Student: The target is a HigA family addiction module antidote from Sphingomonadaceae: MPTTENQEFIEHNEFLTDLYPIHPGMVLKMDVLPARKVTGVALAQAIGATQPSIAKVLNGKGPVTPSLAARIEAAIGYPADLLCRMQTLFDLAEVKRDNEAKLHAIPRIAVFA

The starting minibinder has 76 residues: SREERKLKFLLRPFFVHLKILLLKTSKKMNGDDDDDVDFDDEDAAKVFKKLSPKDQKKVVASAAKSAKKMTEALFQ

The predicted pose of the binder on its target:
């Protein structure tokens, strides 16, 4: 638990702990799409996805799958491999946070000569 | 490495992190809306200008730290 010193230090503690890794959908929403002046609606139409499914992804609530990443690259030129790398890092971080105790309990396999 | 340089250029880690931090700050200032209102660079600049100099330094430092982690993870 935070101490008395942390009351002033942690006023905006979320800035220090929760941002990385960023979901690739949020990178699309906050940087990639605005830079290209592409709306989420236009993206959904271009790649044959529903508006609700694209909105979910752009808000970090749904995955940028390899199939989706490839279609986004086709539509706007942003590298699909970069989107997939970001999604993998995000997914791994989520798994490690959600399963910390279970993962810690797995014994390391020894190598015998 | 030319391919990795192009990928780094296409991804603006610092500005993405800063913009998301300012969005979160804006939600706390105005109460939690939960709506997905468009948050553009002008909105972000307005939020940043409302922060004290101390808080401005904190947000920039946090964005820089997170951007470094992202760059190292993606390109290391």
């Amino acid at each position: 638990m935070p101490t008395t010193e942390n009351q002033e230090f942690i006023e905006h503690n979320e800035f220090l702990t929760d941002l990385y890794p960023i979901h690739p959908g949020m990178v699309l929403k906050m940087d990639v799409l605005p830079a290209r002046k592409v709306t989420g609606v236009a993206l959904a139409q271009a790649i044959g996805a529903t508006q609700p499914s694209i909105a979910k992804v752009l808000n970090g609530k749904g995955p940028v799958t390899p199939s989706l990443a490839a279609r986004i690259e086709a539509a706007i030129g942003y590298p699909a491999d970069l989107l997939c790398r970001m999604q993998t890092l995000f997914d791994l971080a989520e798994v490690k946070r959600d399963n910390e105790a279970k993962l810690h309990a797995i014994p390391r396999i020894a190598v015998f000569a | 490495s030319r391919e990795e340089r192009k990928l780094k250029f296409l991804l603006r880690p610092f500005f993405v992190h800063l913009k998301i931090l300012l969005l979160k700050t804006s939600k706390k200032m105005n109460g939690d809306d939960d709506d997905d209102v468009d948050f553009d660079d002008e909105d972000a600049a307005k939020v940043f200008k409302k922060l004290s100099p101390k808080d401005q330094k904190k947000v920039v430092a946090s964005a820089a730290k997170s951007a470094k982690k992202m760059t190292e993870a993606l390109f290391q």

Where do they meet?

Tutor: The binder's first helix covers the target's hydrophobic Leu19, Ile22, Met26, Val27 and Met30, with a salt bridge from binder Arg12 to target Asp31. Its third helix meets target Tyr20, Arg85, Met86 and Leu89. Every structure and binding verdict here comes from computation, not experiment.

Student: What if the binder has threonine in place of Val16, tyrosine in place of Lys58 and alanine in place of Leu74?

Tutor: By the model, it is much less likely to bind than the start, our running best. The pose shifts and Tyr58 gains contacts, but polar Thr16 leaves target Ile22 and Val27, and little Ala74 loses target Arg85, Met86 and Leu89. Those losses probably dominate.

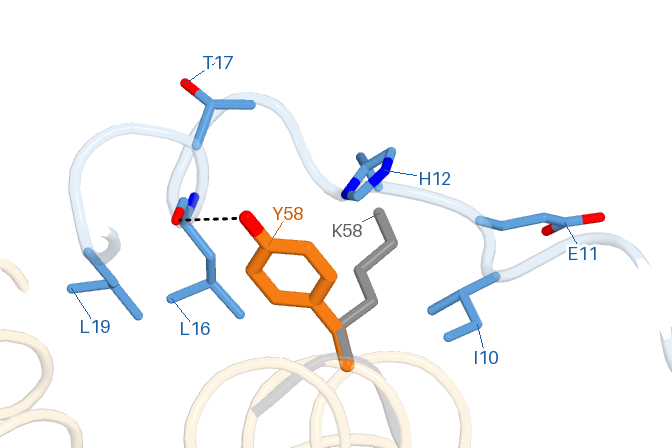
Tyrosine (orange) in place of Lys58 (gray), with target Ile10, His12 and Leu16 (blue). Each close-up shows one of several predicted models, with close polar atoms joined by dashes; the text goes by what most predictions agree on, which may be fewer bonds.

Student: Tryptophan in place of His17, valine in place of Lys58 and tyrosine in place of Ser66?

Tutor: Predicted binding is much less likely. Trp17 adds target Tyr20 and Pro21, and Tyr66 hydrogen-bonds to target Leu16's backbone, so the contacts don't explain the drop.

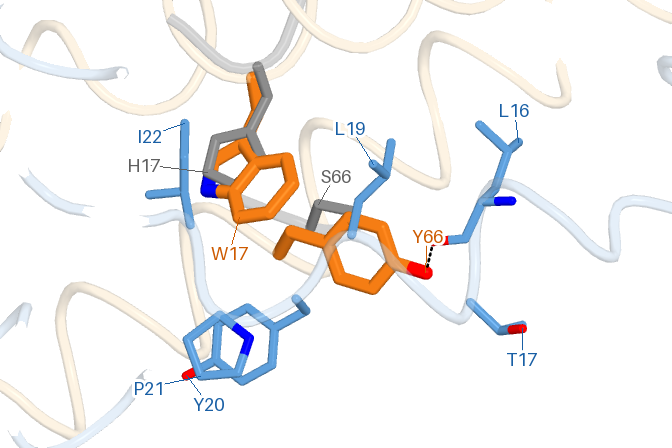
Tryptophan in place of His17 and tyrosine in place of Ser66, with target Leu16 and Tyr20.

Student: Isoleucine in place of Leu7, and tyrosine in place of both Ile20 and Leu74?

Tutor: That variant is less likely to bind, by the model. Tyr74 keeps leucine's partners, but Ile7 loses target Pro79 and Leu82, and Tyr20 loses target Met30, suggesting poorer hydrophobic fit.

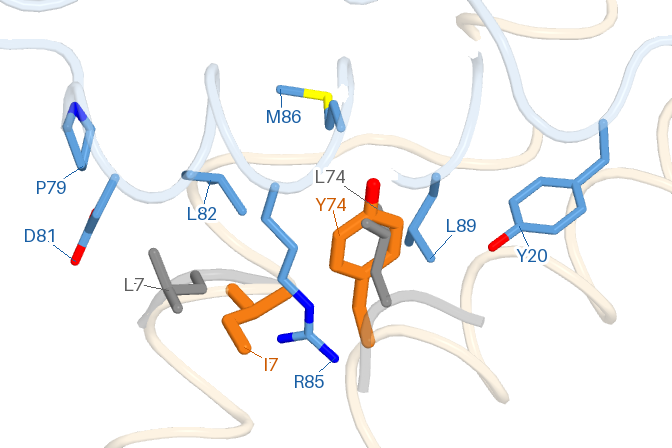
Tyrosine in place of Leu74 and isoleucine in place of Leu7, with target Pro79, Leu82 and Met86.

Student: Alanine in place of Val16 and isoleucine in place of Leu23?

Tutor: The model makes binding much less likely and finds no reliable placement. Val16 normally touches target Ile22, Val27 and Asp31, and Leu23 target Met30; shrinking one or reshaping the other may loosen that packing.

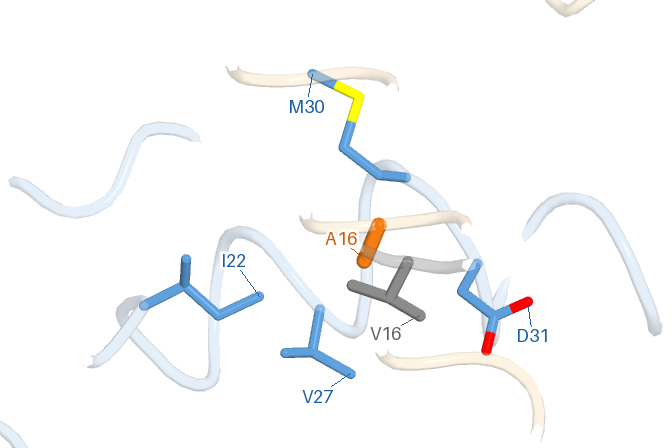
Alanine in place of Val16, with target Ile22, Val27 and Asp31.

Student: Phenylalanine in place of Leu23, isoleucine in place of Met70 and tryptophan in place of Leu74?

Tutor: Much less likely to bind, the model says. The binder shifts, Ile70 loses target Met86, and Trp74 leaves target Arg85 and Leu89 for Val27. The larger rings may not fit the original arrangement.

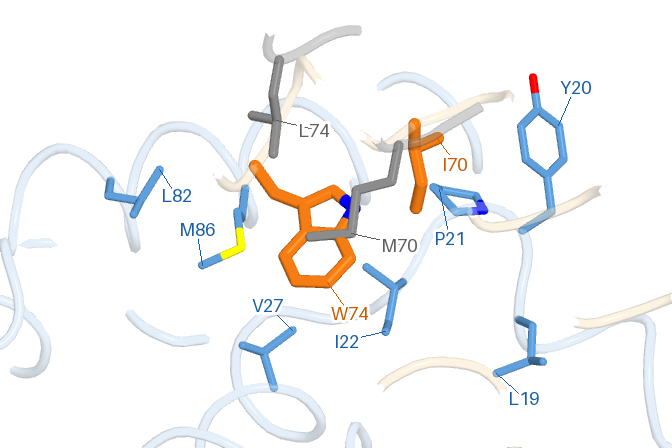
Tryptophan in place of Leu74 and isoleucine in place of Met70, with target Tyr20, Val27 and Met86.

Student: Valine in place of Leu7, phenylalanine in place of Leu10 and alanine in place of Met70?

Tutor: Binding becomes far less likely in the model. Positions 7 and 10 both lose target Pro79, and Ala70 no longer reaches target Met86, plausibly leaving hydrophobic surface uncovered.

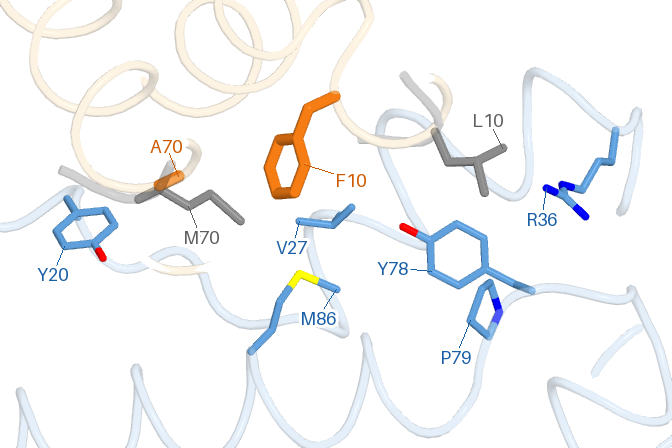
Alanine in place of Met70 and phenylalanine in place of Leu10, with target Pro79 and Met86.

Student: Phenylalanine in place of Leu21 and isoleucine in place of Thr25?

Tutor: About as likely to bind, by the model, so neither is kept. Phe21 adds target Leu16, perhaps offset by binder His17 losing target Leu19. Ile25 finds no lasting partner.

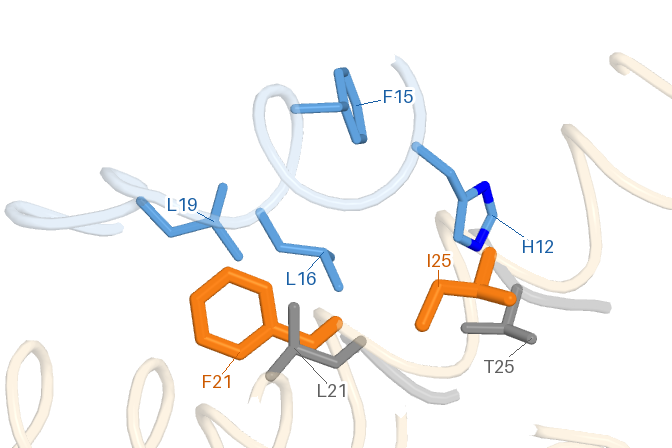
Phenylalanine in place of Leu21 and isoleucine in place of Thr25, with target Phe15, Leu16 and Leu19.

Student: Tryptophan in place of His17 with phenylalanine in place of Leu21?

Tutor: This pair is predicted much less likely to bind. The pose moves, and Trp17 keeps target Ile22 but loses Leu19. Tryptophan may be too bulky here, though no variant isolates it.

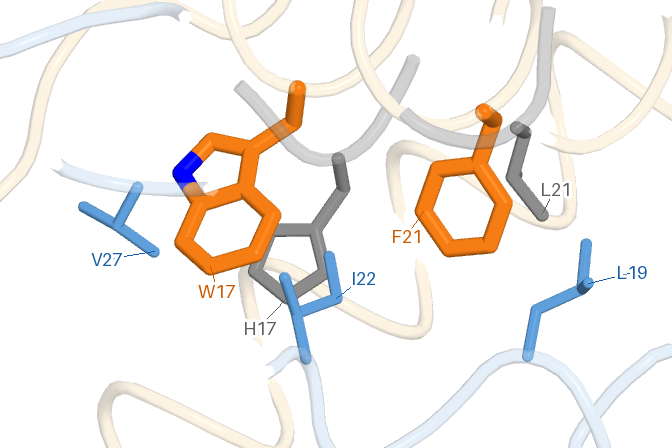
Tryptophan in place of His17 and phenylalanine in place of Leu21, with target Leu19 and Ile22.

Student: Serine in place of Leu21 and tryptophan in place of Phe39?

Tutor: The model rates binding far less likely. Trp39, in a loop, settles against target Met30, but small, polar Ser21 only grazes target Leu19, where leucine's packing probably matters more.

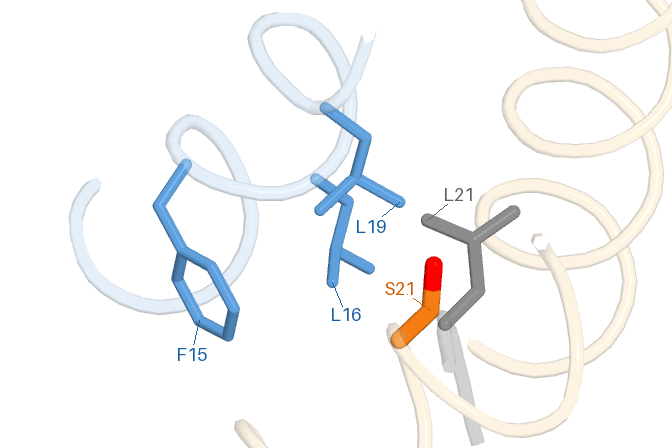
Serine in place of Leu21, with target Leu16 and Leu19.

Student: Phenylalanine in place of Leu21, alanine in place of Ser62 and asparagine in place of Lys69?

Tutor: Much less likely to bind, by the model. Asparagine might miss target Tyr20, which lysine's long chain touches, but the pose is too uncertain to tell.

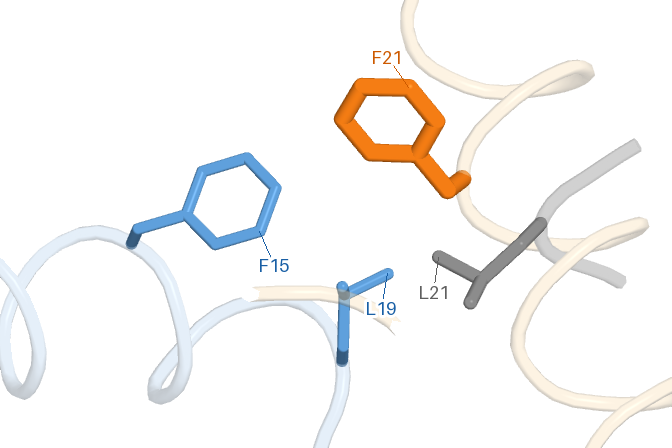
Phenylalanine in place of Leu21, with target Phe15 and Leu19.

Student: Serine in place of Val16, histidine in place of Lys28 and tryptophan in place of Leu74?

Tutor: Computed binding is far less likely, with no dependable pose. Two hydrophobic contact residues change, one becoming polar and one bulky, and either could be responsible.

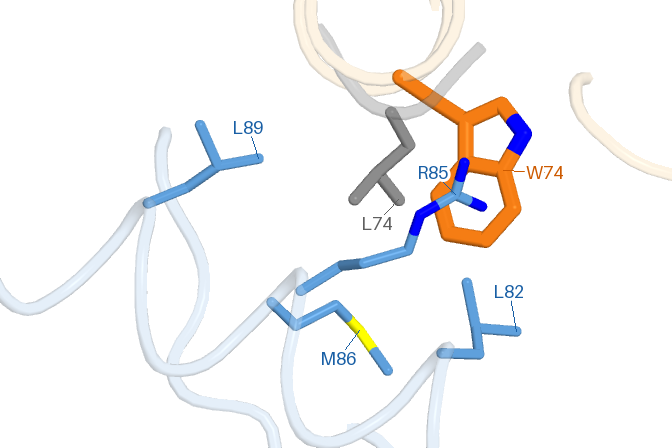
Tryptophan in place of Leu74, with target Arg85, Met86 and Leu89.

Student: Leucine in place of Lys69 and isoleucine in place of Leu74?

Tutor: The model finds this less likely to bind. In a shifted pose, Leu69 leaves target Tyr20 and takes over Leu74's partners, while Ile74 only brushes target Leu82. Side-chain branching may matter here.

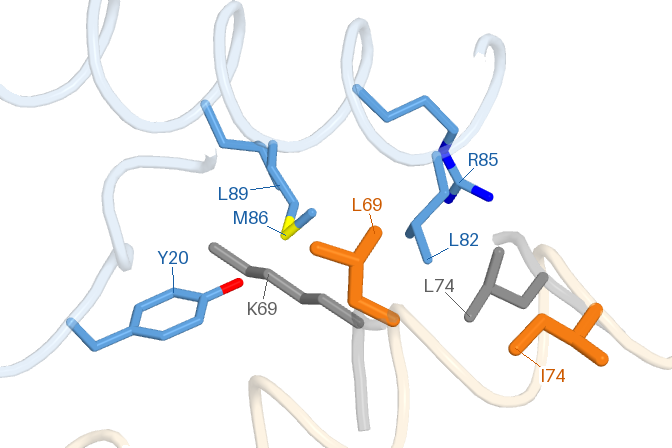
Leucine in place of Lys69 and isoleucine in place of Leu74, with target Tyr20 and Met86.

Student: Glutamate in place of Lys28, asparagine in place of Ser62 and arginine in place of Ser66?

Tutor: Binding is predicted much less likely. Glu28 reaches target Phe9 and Asn13, and Arg66 hydrogen-bonds to the target backbone, while binder His17 loses target Leu19. These contacts don't explain so large a fall.

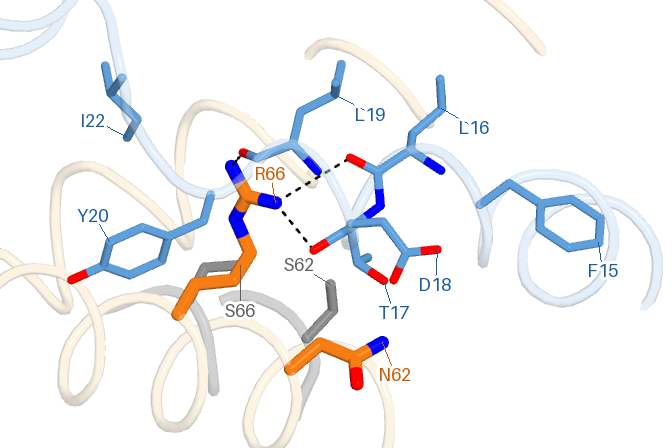
Arginine in place of Ser66 and asparagine in place of Ser62, with target Leu16, Thr17 and Leu19.

Student: Leucine in place of Phe39 and arginine in place of Lys69?

Tutor: Less likely to bind, by the model. Arg69 keeps target Tyr20 and adds a salt bridge to target Asp18, while position 39 still skims target Met30, so the cause is unclear.

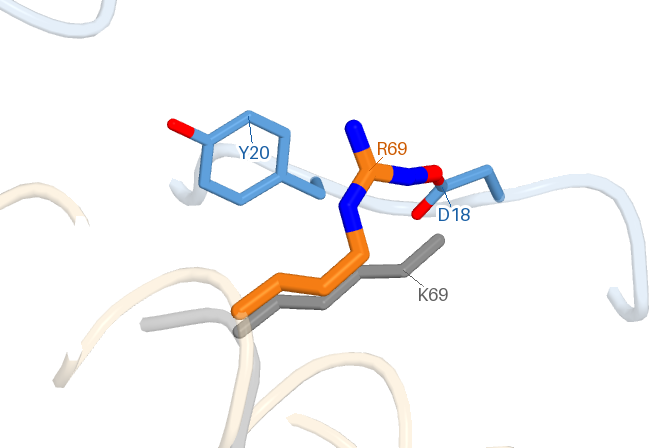
Arginine in place of Lys69, with target Asp18 and Tyr20.

Student: Tyrosine in place of Leu11, isoleucine in place of Thr25 and valine in place of Asp32?

Tutor: This variant is more likely to bind, by the model, and becomes the running best. Glancing contacts give way to packing: Tyr11 on target Val27 and Met86, and Ile25 on target Phe9 and Ile10. Val32 has no steady partner. Hydrophobic burial probably helps, though no single mutation can take the credit.

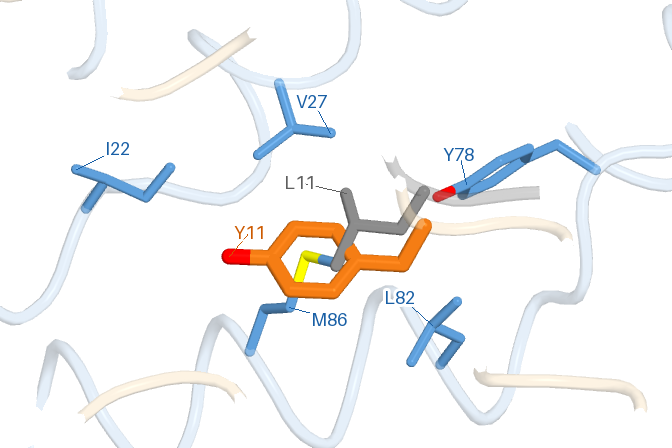
Tyrosine in place of Leu11, with target Val27 and Met86.

Student: From there, serine in place of Tyr11 and leucine in place of Ser66?

Tutor: Against the new running best, modelled binding is much less likely. The binder shifts, Ser11 loses target Val27 and Met86, and Leu66 lacks serine's hydrogen bond to target Tyr20's backbone. Both losses may contribute.

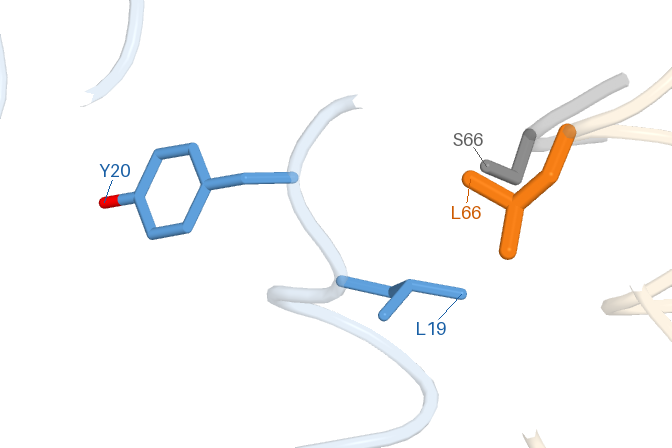
Leucine in place of Ser66, with target Leu19 and Tyr20.

Student: Leucine in place of Phe9 and phenylalanine in place of Pro13?

Tutor: The model judges this more likely to bind, and both mutations are kept. Unlike proline, Phe13 rests on target Val27 and Met86, taking over from binder Tyr11, while position 9 still makes no steady contact. Removing proline may also stabilize the helix.

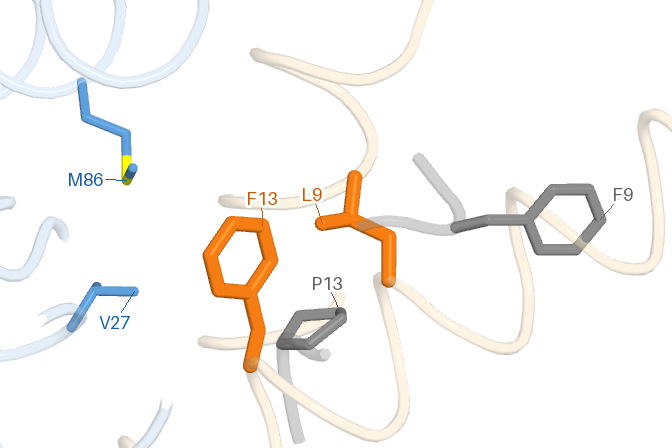
Phenylalanine in place of Pro13 and leucine in place of Phe9, with target Val27 and Met86.

Student: Which design is best overall?

Tutor: That one, carrying Leu9, Tyr11, Phe13, Ile25 and Val32. By the model, it is far more likely to bind than the start: SREERKLKLLYRFFFVHLKILLLKISKKMNGVDDDDVDFDDEDAAKVFKKLSPKDQKKVVASAAKSAKKMTEALFQ

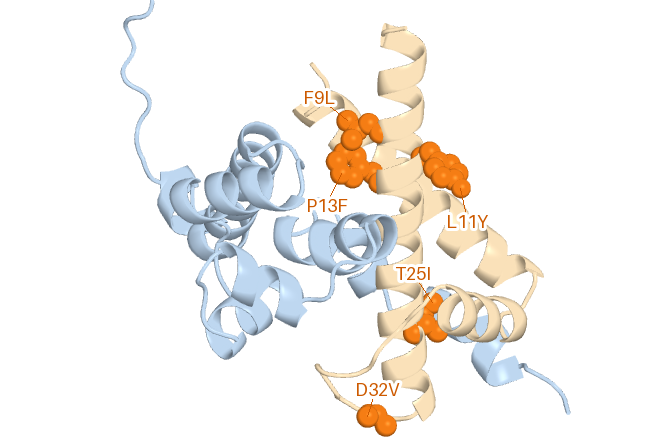
The final complex, with the target pale blue, the binder pale orange and mutated side chains as orange spheres.

Student: What does this target want from a binder?

Tutor: The predictions favor hydrophobic side chains along two binder helices. On the first, Val16, Ile20 and Leu21, alongside His17, cover the target's patch around Leu19, Ile22 and Met30. An aromatic ring at binder position 13 or 11 covers target Val27 and Met86, and Ile25 reaches target Phe9 and Ile10. On the third helix, Lys69 and Met70 lie against target Tyr20, and Leu74 against target Met86 and Leu89. Among polar contacts, binder Arg12 pairs with target Asp31, and binder Lys54 and Lys58 with target Glu11.

The predictions disfavor variants with small or polar residues at binder positions 16 or 21, tryptophan at 17, bulk at 66, or replacements at 69, 70 or 74, even when new contacts appear. Those mutations all come in combinations, so each warning is an inference.